Client: My target is a DUF4085 family protein from Eubacteriales, possibly one domain of it: MKYFTSDLWIKINSCNRNERDLAEEQWDKNDSIYAAYFSEIKNKLPVNFLNTYFDCQGFHDYSIKDIYISNHEKQNDSPISLTINVGNHKNSFSIIYQGVKKYNIFIPSTSNWMNSNMLWGYTEFELLNDGLFKQNTLCDMDSEIEIVFRNVEVKNN

The starting design is an 85-residue minibinder: MKSKNQTLKVPKEMTVEEIIEKVAKELGVSLEELRKHLRVVESKVYPYRGEPPQPITGKITEVDIKIIKNRDYIGVNVFYEVEEN

Backbone model:
Amino acid sequence: MKYFTSDLWIKINSCNRNERDLAEEQWDKNDSIYAAYFSEIKNKLPVNFLNTYFDCQGFHDYSIKDIYISNHEKQNDSPISLTINVGNHKNSFSIIYQGVKKYNIFIPSTSNWMNSNMLWGYTEFELLNDGLFKQNTLCDMDSEIEIVFRNVEVKNN
Amino acid sequence: MKSKNQTLKVPKEMTVEEIIEKVAKELGVSLEELRKHLRVVESKVYPYRGEPPQPITGKITEVDIKIIKNRDYIGVNVFYEVEEN
């Protein structure tokens, strides 16, 4: 994460009011910078994904139900796809990443919250070379997901 | 004294009065103490949710009701102090 960092999100909940206020101010600055960047690159993402993504407020507060990886033999130069199944009280979706070149799923160890769903927090997209995208998603409980992919689609469940 | 906080989400349609009644019940604190420290603020950021809400045994220092644009809930932060062992 470059803009919506775990450190800033934690500090926004600090018991020190000055630390909270400074962190919220920095988050607002970072949000403005990211929004300008994303407006320049968003049209390179599939329109059906973008429509659902915006309609769902970027999947904010959707529960991550599961994450699984599929290997599609005899695909092009990257046969790996990754699926994230998400839902809330209204909607349920499968987010399917195709042509996956890298993924990293970080879940810090804690016994108190391991019995609850991981919630989708904030997402950053970055356009890379060769038609690839990078997604970083900050989740609650200090979890983070990184995916480098060629294409993404969303399906209603 | 050690400073702590807890975070709750409540439906967007809840009034401030309904919110403080819910918080009082869930956290085991008086309505009077909540009203004394209450603030309504606008924010772009949902409060970090660490642990599930638990009854409070300390002194409340600040209660923020956070109105967050583009969300169908309201965030509530309850800040409090507990004695150290």
């Amino acid at each position: 994460m470059k803009y919506f960092t775990s450190d800033l999100w934690i500090k926004i909940n600090s018991c020190n009011r000055n630390e909270r206020d400074l962190a919220e101010e920095q988050w607002d600055k970072n949000d403005s910078i990211y929004a300008a960047y994303f407006s320049e690159i968003k049209n390179k993402l599939p329109v059906n994904f973008l429509n659902t993504y915006f309609d769902c407020q970027g999947f904010h507060d959707y529960s991550i139900k599961d994450i699984y990886i599929s290997n599609h033999e005899k695909q092009n130069d990257s046969p790996i796809s990754l699926t994230i199944n998400v839902g809330n009280h209204k909607n349920s979706f499968s987010i399917i990443y195709q042509g996956v070149k890298k993924y990293n799923i970080f879940i810090p160890s804690t016994s108190n919250w391991m019995n609850s769903n991981m919630l989708w927090g904030y997402t950053e997209f970055e356009l890379l070379n060769d038609g690839l995208f990078k997604q970083n998603t900050l989740c609650d409980m200090d979890s983070e997901i990184e995916i480098v992919f060629r294409n993404v689609e969303v399906k209603n469940n | 004294m050690k400073s702590k906080n807890q975070t709750l989400k409540v439906p967007k349609e809840m009034t401030v009065e309904e919110i403080i009644e819910k918080v009082a019940k869930e956290l085991g604190v008086s309505l009077e103490e909540l009203r004394k420290h209450l603030r309504v603020v606008e924010s772009k950021v949902y409060p970090y949710r660490g642990e599930p809400p638990q009854p409070i045994t300390g002194k409340i220092t600040e209660v923020d009701i956070k109105i967050i644009k583009n969300r169908d809930y309201i965030g509530v932060n309850v800040f409090y102090e507990v004695e150290e062992n």

How does it sit?

Consultant: The structures and effects I describe come from prediction, so real binding may differ. A binder loop lays Val45 against target Ile12 and Trp27, and Tyr48 against target Trp9, Asn13 and Met141. From the binder's strands, Glu62 and Asp64 form salt bridges with target Arg20, while Ser43 and Lys66 meet target Glu24. This design is our first baseline.

Client: Is p.Asn5Ile bad news for binding?

Consultant: No, the prediction is neutral, so the baseline stays. Loop residue Asn5 hydrogen-bonds to the backbone of target Asn13. Isoleucine cannot, and only grazes target Asn13 and Cys15, which suggests that bond is dispensable.

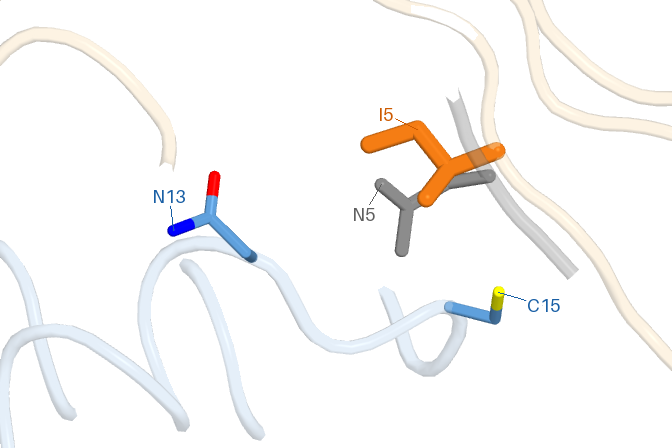
The p.Asn5Ile site beside target Asn13 and Cys15, with the old side chain gray, the new one orange and target residues blue. Throughout, dashed lines are the polar contacts of just the one model drawn; the text follows the consensus of the predictions, so the two can differ.

Client: Is the mutant with p.Arg49Asn and p.Arg71Asn predicted to bind more strongly?

Consultant: No, it appears comparable and is not kept. Loop residue 49 goes from brushing target Leu119 and Met141 to bonding with target Asp61 and resting on Asp140. Residue 71 leaves target His60, and its neighbors lose hydrogen bonds. Gains and losses may cancel.

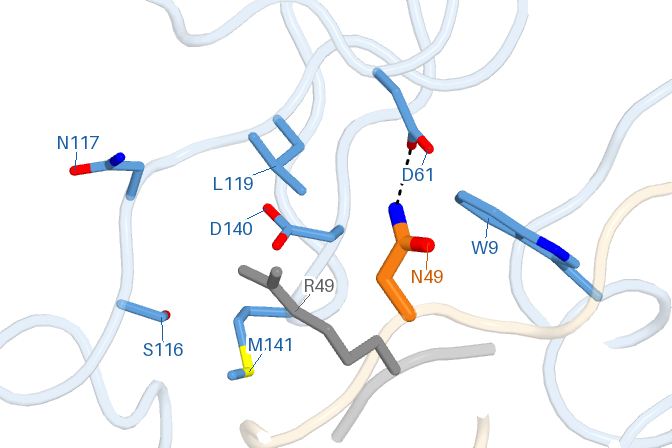
The p.Arg49Asn site with target Asp61, Leu119, Asp140 and Met141.

Client: Which way does p.Tyr48Pro shift affinity?

Consultant: Upward, by prediction, and it becomes the baseline. Proline still presses on target Trp9 and Asn13, though it gives up the Met141 contact and a backbone hydrogen bond. Binder Arg49 gains a bond to the backbone of target Asn117. Proline's ring may hold the loop in a shape that fits.

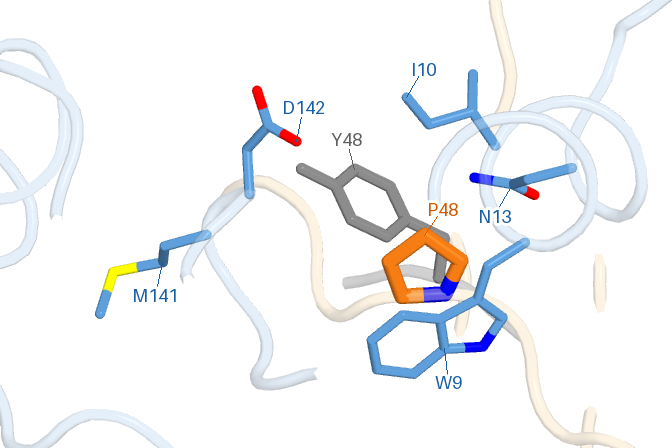
The p.Tyr48Pro site with target Trp9, Asn13 and Met141.

Client: Do p.Lys9Leu and p.Arg39Glu together spell trouble?

Consultant: Yes, predicted binding suffers, so neither is kept. Both are strand positions. Glu39 turns a like-charge encounter with target Arg17 into a salt bridge, but forfeits the bridge to target Asp21. Leu9 cannot pair with target Asp61, and binder Asp64 loses its bridge to target Arg20. The losses seem to outweigh the gain.

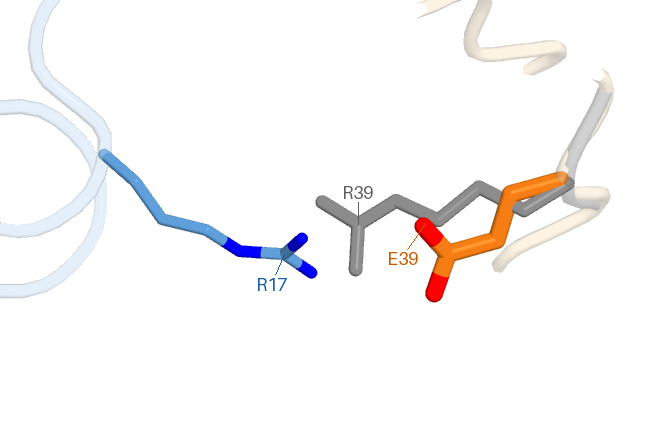
The p.Arg39Glu site near target Arg17, with the old binder laid onto the new pose.

Client: Should p.Val45Ala with p.Phe79Leu bind more strongly?

Consultant: No, it is predicted to bind far more weakly, with no reliable placement on the target. In the baseline, Val45 nestles against target Ile12, Trp27 and Tyr122, and strand residue Phe79 covers target Cys15 and Arg20. Shrinking both probably removes too much nonpolar contact.

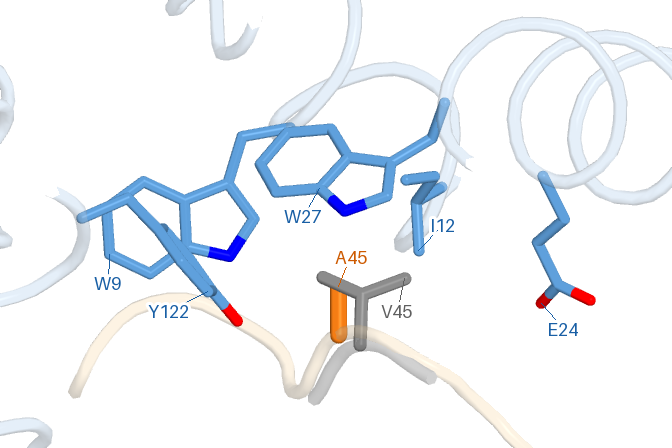
The p.Val45Ala site with target Ile12, Trp27 and Tyr122.

Client: Where does affinity go with p.Val45Thr and p.Tyr46Pro?

Consultant: Likely downward, so the baseline stands. Threonine keeps valine's contacts with target Ile12 and Trp27 and adds a hydrogen bond to Glu24. Pro46 rests on target His60 and Tyr122, but Tyr46's backbone bonds to target Trp9 and Tyr122 disappear. Proline has no backbone NH to donate, which may contribute.

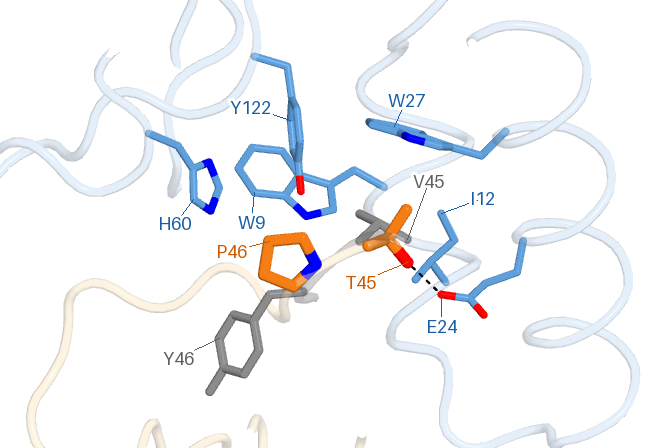
The p.Val45Thr and p.Tyr46Pro sites with target Trp9, Ile12, Glu24, Trp27, His60 and Tyr122.

Client: Is p.Lys2Arg plus p.Ser43Thr bad news?

Consultant: No, good news: predicted binding rises, and both join the baseline. Arg2, near the chain's start, reaches target Cys15, whereas lysine had no lasting contact. Thr43 keeps the hydrogen bond to target Glu24, and its branched side chain suits a strand. Binder Asp64 also gains a bridge to target Arg17. Either substitution could be responsible.

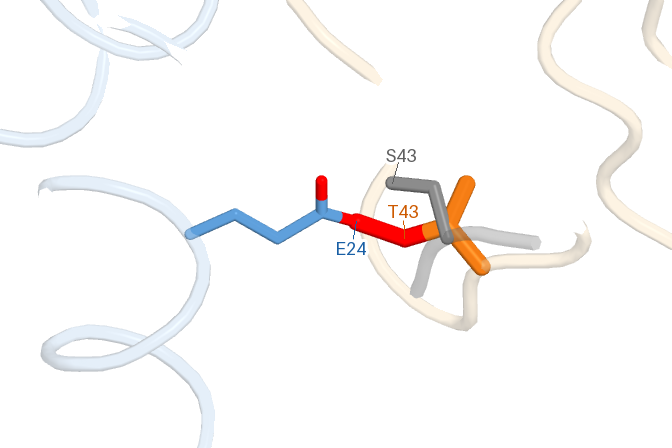
The p.Ser43Thr site beside target Glu24.

Client: Is the mutant with p.Arg2His and p.Phe79Met expected to bind more strongly?

Consultant: No, it appears to bind far more weakly. His2 loses target Cys15, while Met79 lies against target Asn13 and Arg20 just as phenylalanine does. A flexible chain may fit less well than a flat ring, but the contacts don't explain so large a drop.

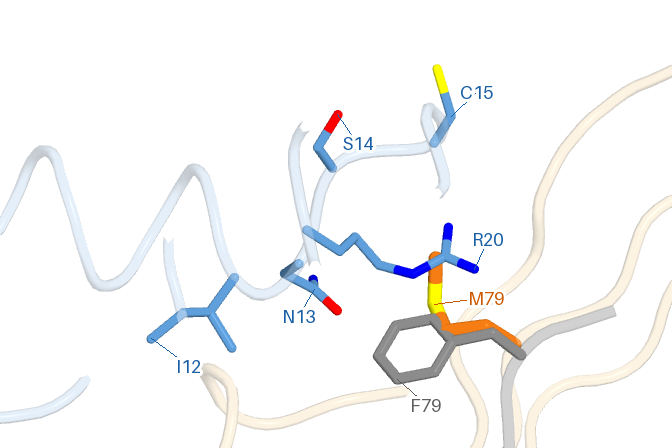
The p.Phe79Met site with target Asn13, Cys15 and Arg20.

Client: Predict the direction for p.Asp64Gly.

Consultant: Steeply downward; the prediction no longer settles on a trustworthy complex. Asp64 bridges target Arg17 and Arg20, two positive charges along one helix. Glycine removes the carboxylate and may also loosen the binder's strand.

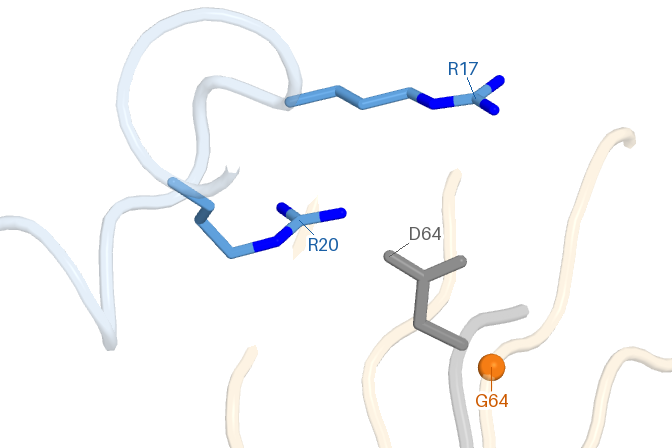
The p.Asp64Gly site with target Arg17 and Arg20.

Client: Would p.Arg49Ile with p.Tyr73Phe hurt?

Consultant: No, predicted binding is about level, and the baseline stays. Ile49 keeps contact with target Leu119 but drops arginine's links to target Asn117 and Asp140. Loop residue 73 loses only a faint contact with target Asp61. These polar contacts appear expendable.

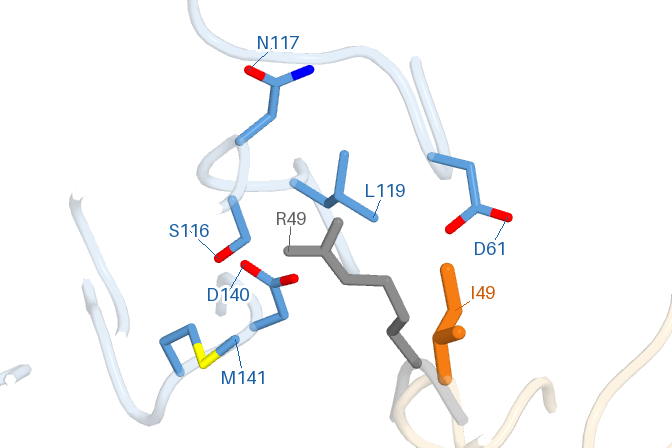
The p.Arg49Ile site with target Asn117, Leu119 and Asp140.

Client: Does p.Pro48Ala look like a stronger binder?

Consultant: No, it is predicted to be far weaker. Where proline sits snugly on target Trp9 and Asn13, alanine merely brushes Trp9 and Asp140. The binder shifts, and its Thr43 and Val45 lose target Glu24. The ring's bulk or stiffness probably keeps the loop seated.

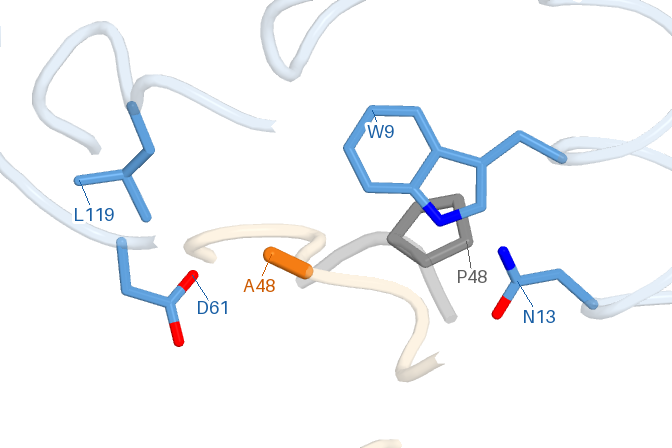
The p.Pro48Ala site with target Trp9 and Asn13.

Client: Which way do p.Arg2Glu and p.Glu62Trp move affinity?

Consultant: Likely down, so neither is kept. Glu2 loses target Cys15. Trp62 gives up a salt bridge with target Arg17 and only skims Cys15, Arg17 and Arg20. An uncharged ring seems a poor trade beside these arginines, though either substitution may be to blame.

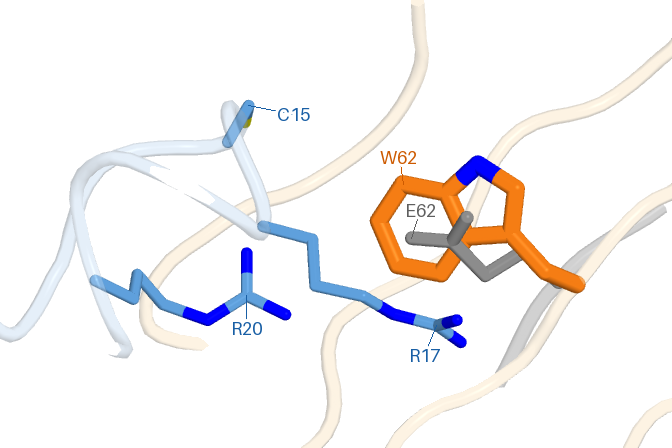
The p.Glu62Trp site with target Cys15, Arg17 and Arg20.

Client: Is p.Lys9Arg with p.Pro48Gly bad news?

Consultant: Yes, predicted binding suffers badly. Arg9 preserves the bridge to target Asp61, but Gly48 hardly reaches target Trp9 and Asn13, and binder Thr43 and Arg49 lose polar contacts. Given the alanine result, flexible glycine is the likelier cause.

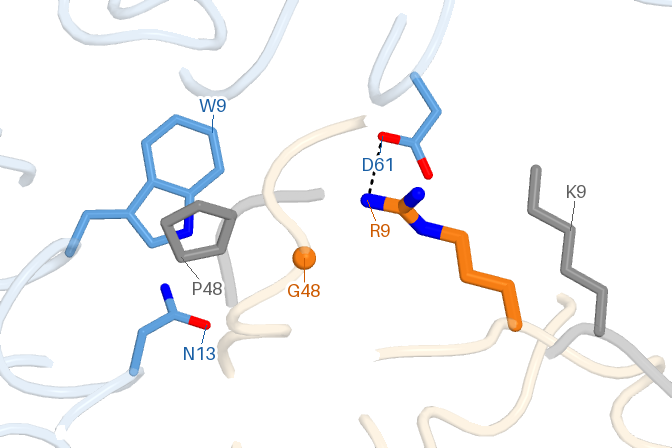
The p.Pro48Gly and p.Lys9Arg sites with target Trp9, Asn13 and Asp61.

Client: Is p.Pro48Ser predicted to bind more strongly?

Consultant: No, it appears far weaker. Like alanine, serine trades proline's close fit for glancing contact with target Trp9 and Asp140, and the binder shifts. A hydroxyl apparently cannot stand in for a ring.

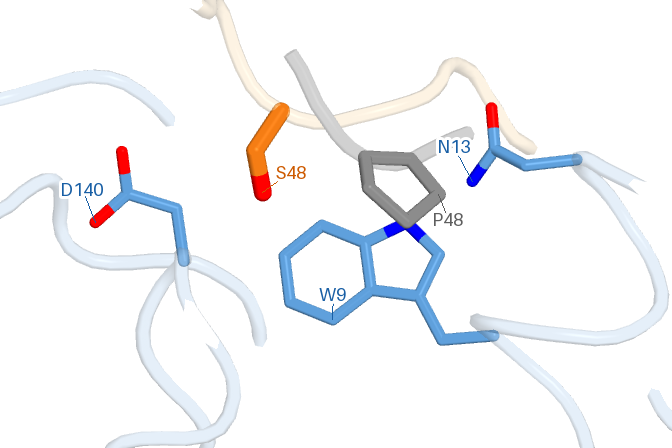
The p.Pro48Ser site with target Trp9, Asn13 and Asp140.

Client: What direction do you expect for p.Ser3Gln with p.Val45Ala?

Consultant: Sharply downward in predicted affinity. Loop residue Gln3 makes fuller contact with target Cys15 than serine does. Ala45 still meets target Ile12 and Trp27 but loses Glu24 and Tyr122, and binder Asp64 loses target Arg17. Both mutants carrying Ala45 fare badly, which points to valine's bulk, although neither isolates it.

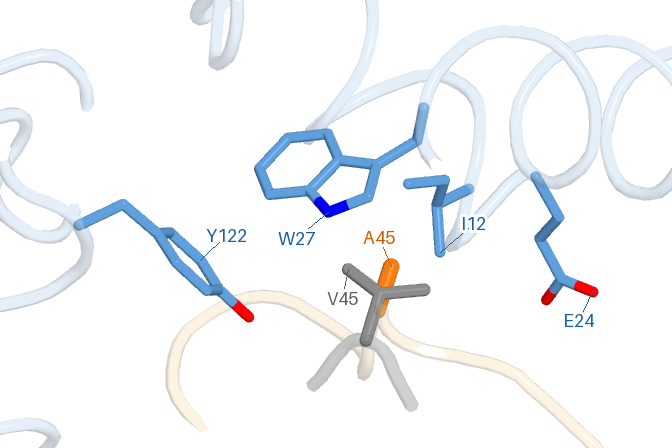
The p.Val45Ala site with target Ile12, Glu24, Trp27 and Tyr122.

Client: Do p.Val45Glu and p.Asp64Tyr harm binding?

Consultant: Yes, severely in the prediction, which finds no dependable docking. Glu45 would bring a negative charge to a largely nonpolar patch beside target Glu24, and Tyr64 cannot form aspartate's bridges to target Arg17 and Arg20. Either might be enough.

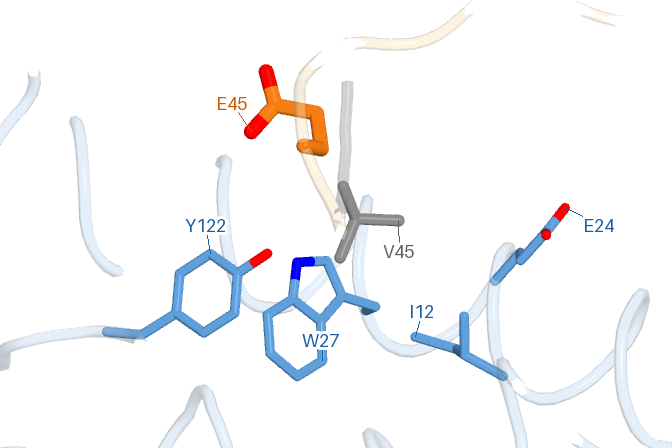
The p.Val45Glu site with target Ile12, Glu24, Trp27 and Tyr122.

Client: Should the mutant with p.Lys44Val and p.Arg71Met bind more strongly?

Consultant: No, it appears weaker, so the baseline holds. Loop residue 44 goes from faint contacts to resting on target Asp28. Met71 swaps a salt bridge with target Asp55 for contact with Gln57 and His60, while binder Thr43 and Val45 lose target Glu24. The new packing seemingly fails to compensate.

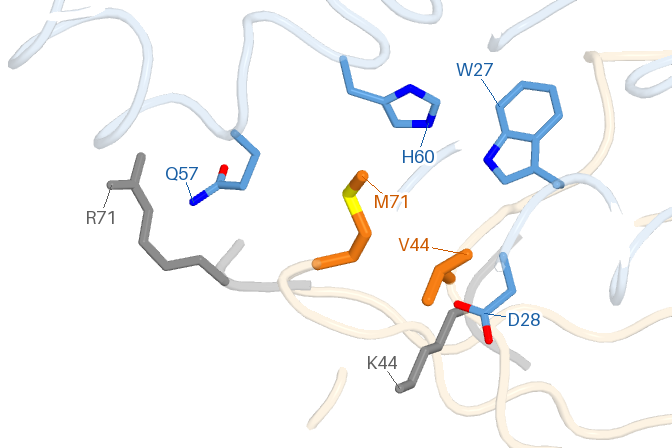
The p.Arg71Met and p.Lys44Val sites with target Asp28, Gln57 and His60, with the old binder laid onto the new pose.

Client: Which way do p.Thr7Glu and p.Phe79Tyr shift affinity?

Consultant: Likely upward, and both are kept. Tyr79 retains the ring against target Asn13 and Arg20 and adds a hydrogen bond to Asn13, as does binder Pro48 through its backbone. Strand residue 7, previously without a steady contact, now brings a like charge near target Asp61. Tyrosine is the more plausible contributor, but it is not tested alone.

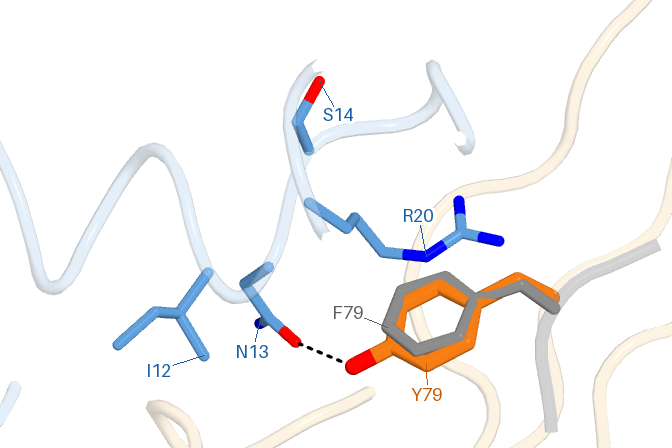
The p.Phe79Tyr site with target Asn13 and Arg20.

Client: Which design comes out best overall?

Consultant: That last mutant, which carries p.Lys2Arg, p.Thr7Glu, p.Ser43Thr, p.Tyr48Pro and p.Phe79Tyr. It has a confidently modelled interface and is predicted to bind far better than the start: MRSKNQELKVPKEMTVEEIIEKVAKELGVSLEELRKHLRVVETKVYPPRGEPPQPITGKITEVDIKIIKNRDYIGVNVYYEVEEN

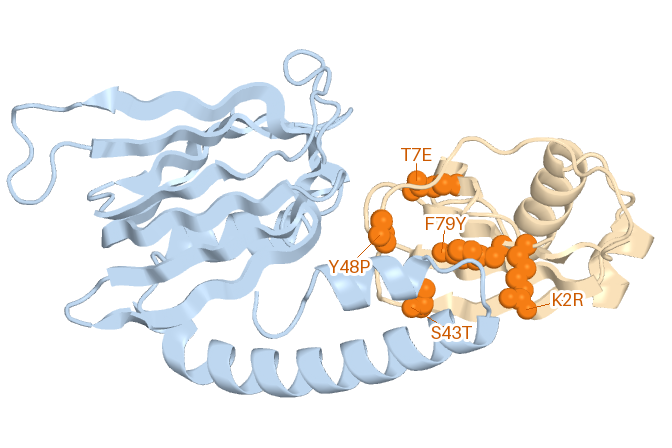
The final complex, with the target pale blue, the binder pale orange and side chains that differ from the start as orange spheres.

Client: So what does this target want from a binder?

Consultant: The predictions favor a firm loop against target Trp9, Ile12, Asn13 and Trp27. That means proline at binder position 48, branched nonpolar valine at 45, and a backbone free to hydrogen-bond at 46. They also favor acidic side chains at 64 and probably 62, facing target Arg17 and Arg20, and an aromatic ring at 79, perhaps best as tyrosine. Threonine at 43, bonding to target Glu24, and arginine at 2, on target Cys15, help as a pair. Positions 5, 49 and 73 seem more forgiving.

The clearest things to avoid are small, flexible residues at 48 and glycine at 64. On evidence from paired substitutions, the predictions also disfavor a smaller or charged residue at 45, proline at 46, and losing the ring at 79.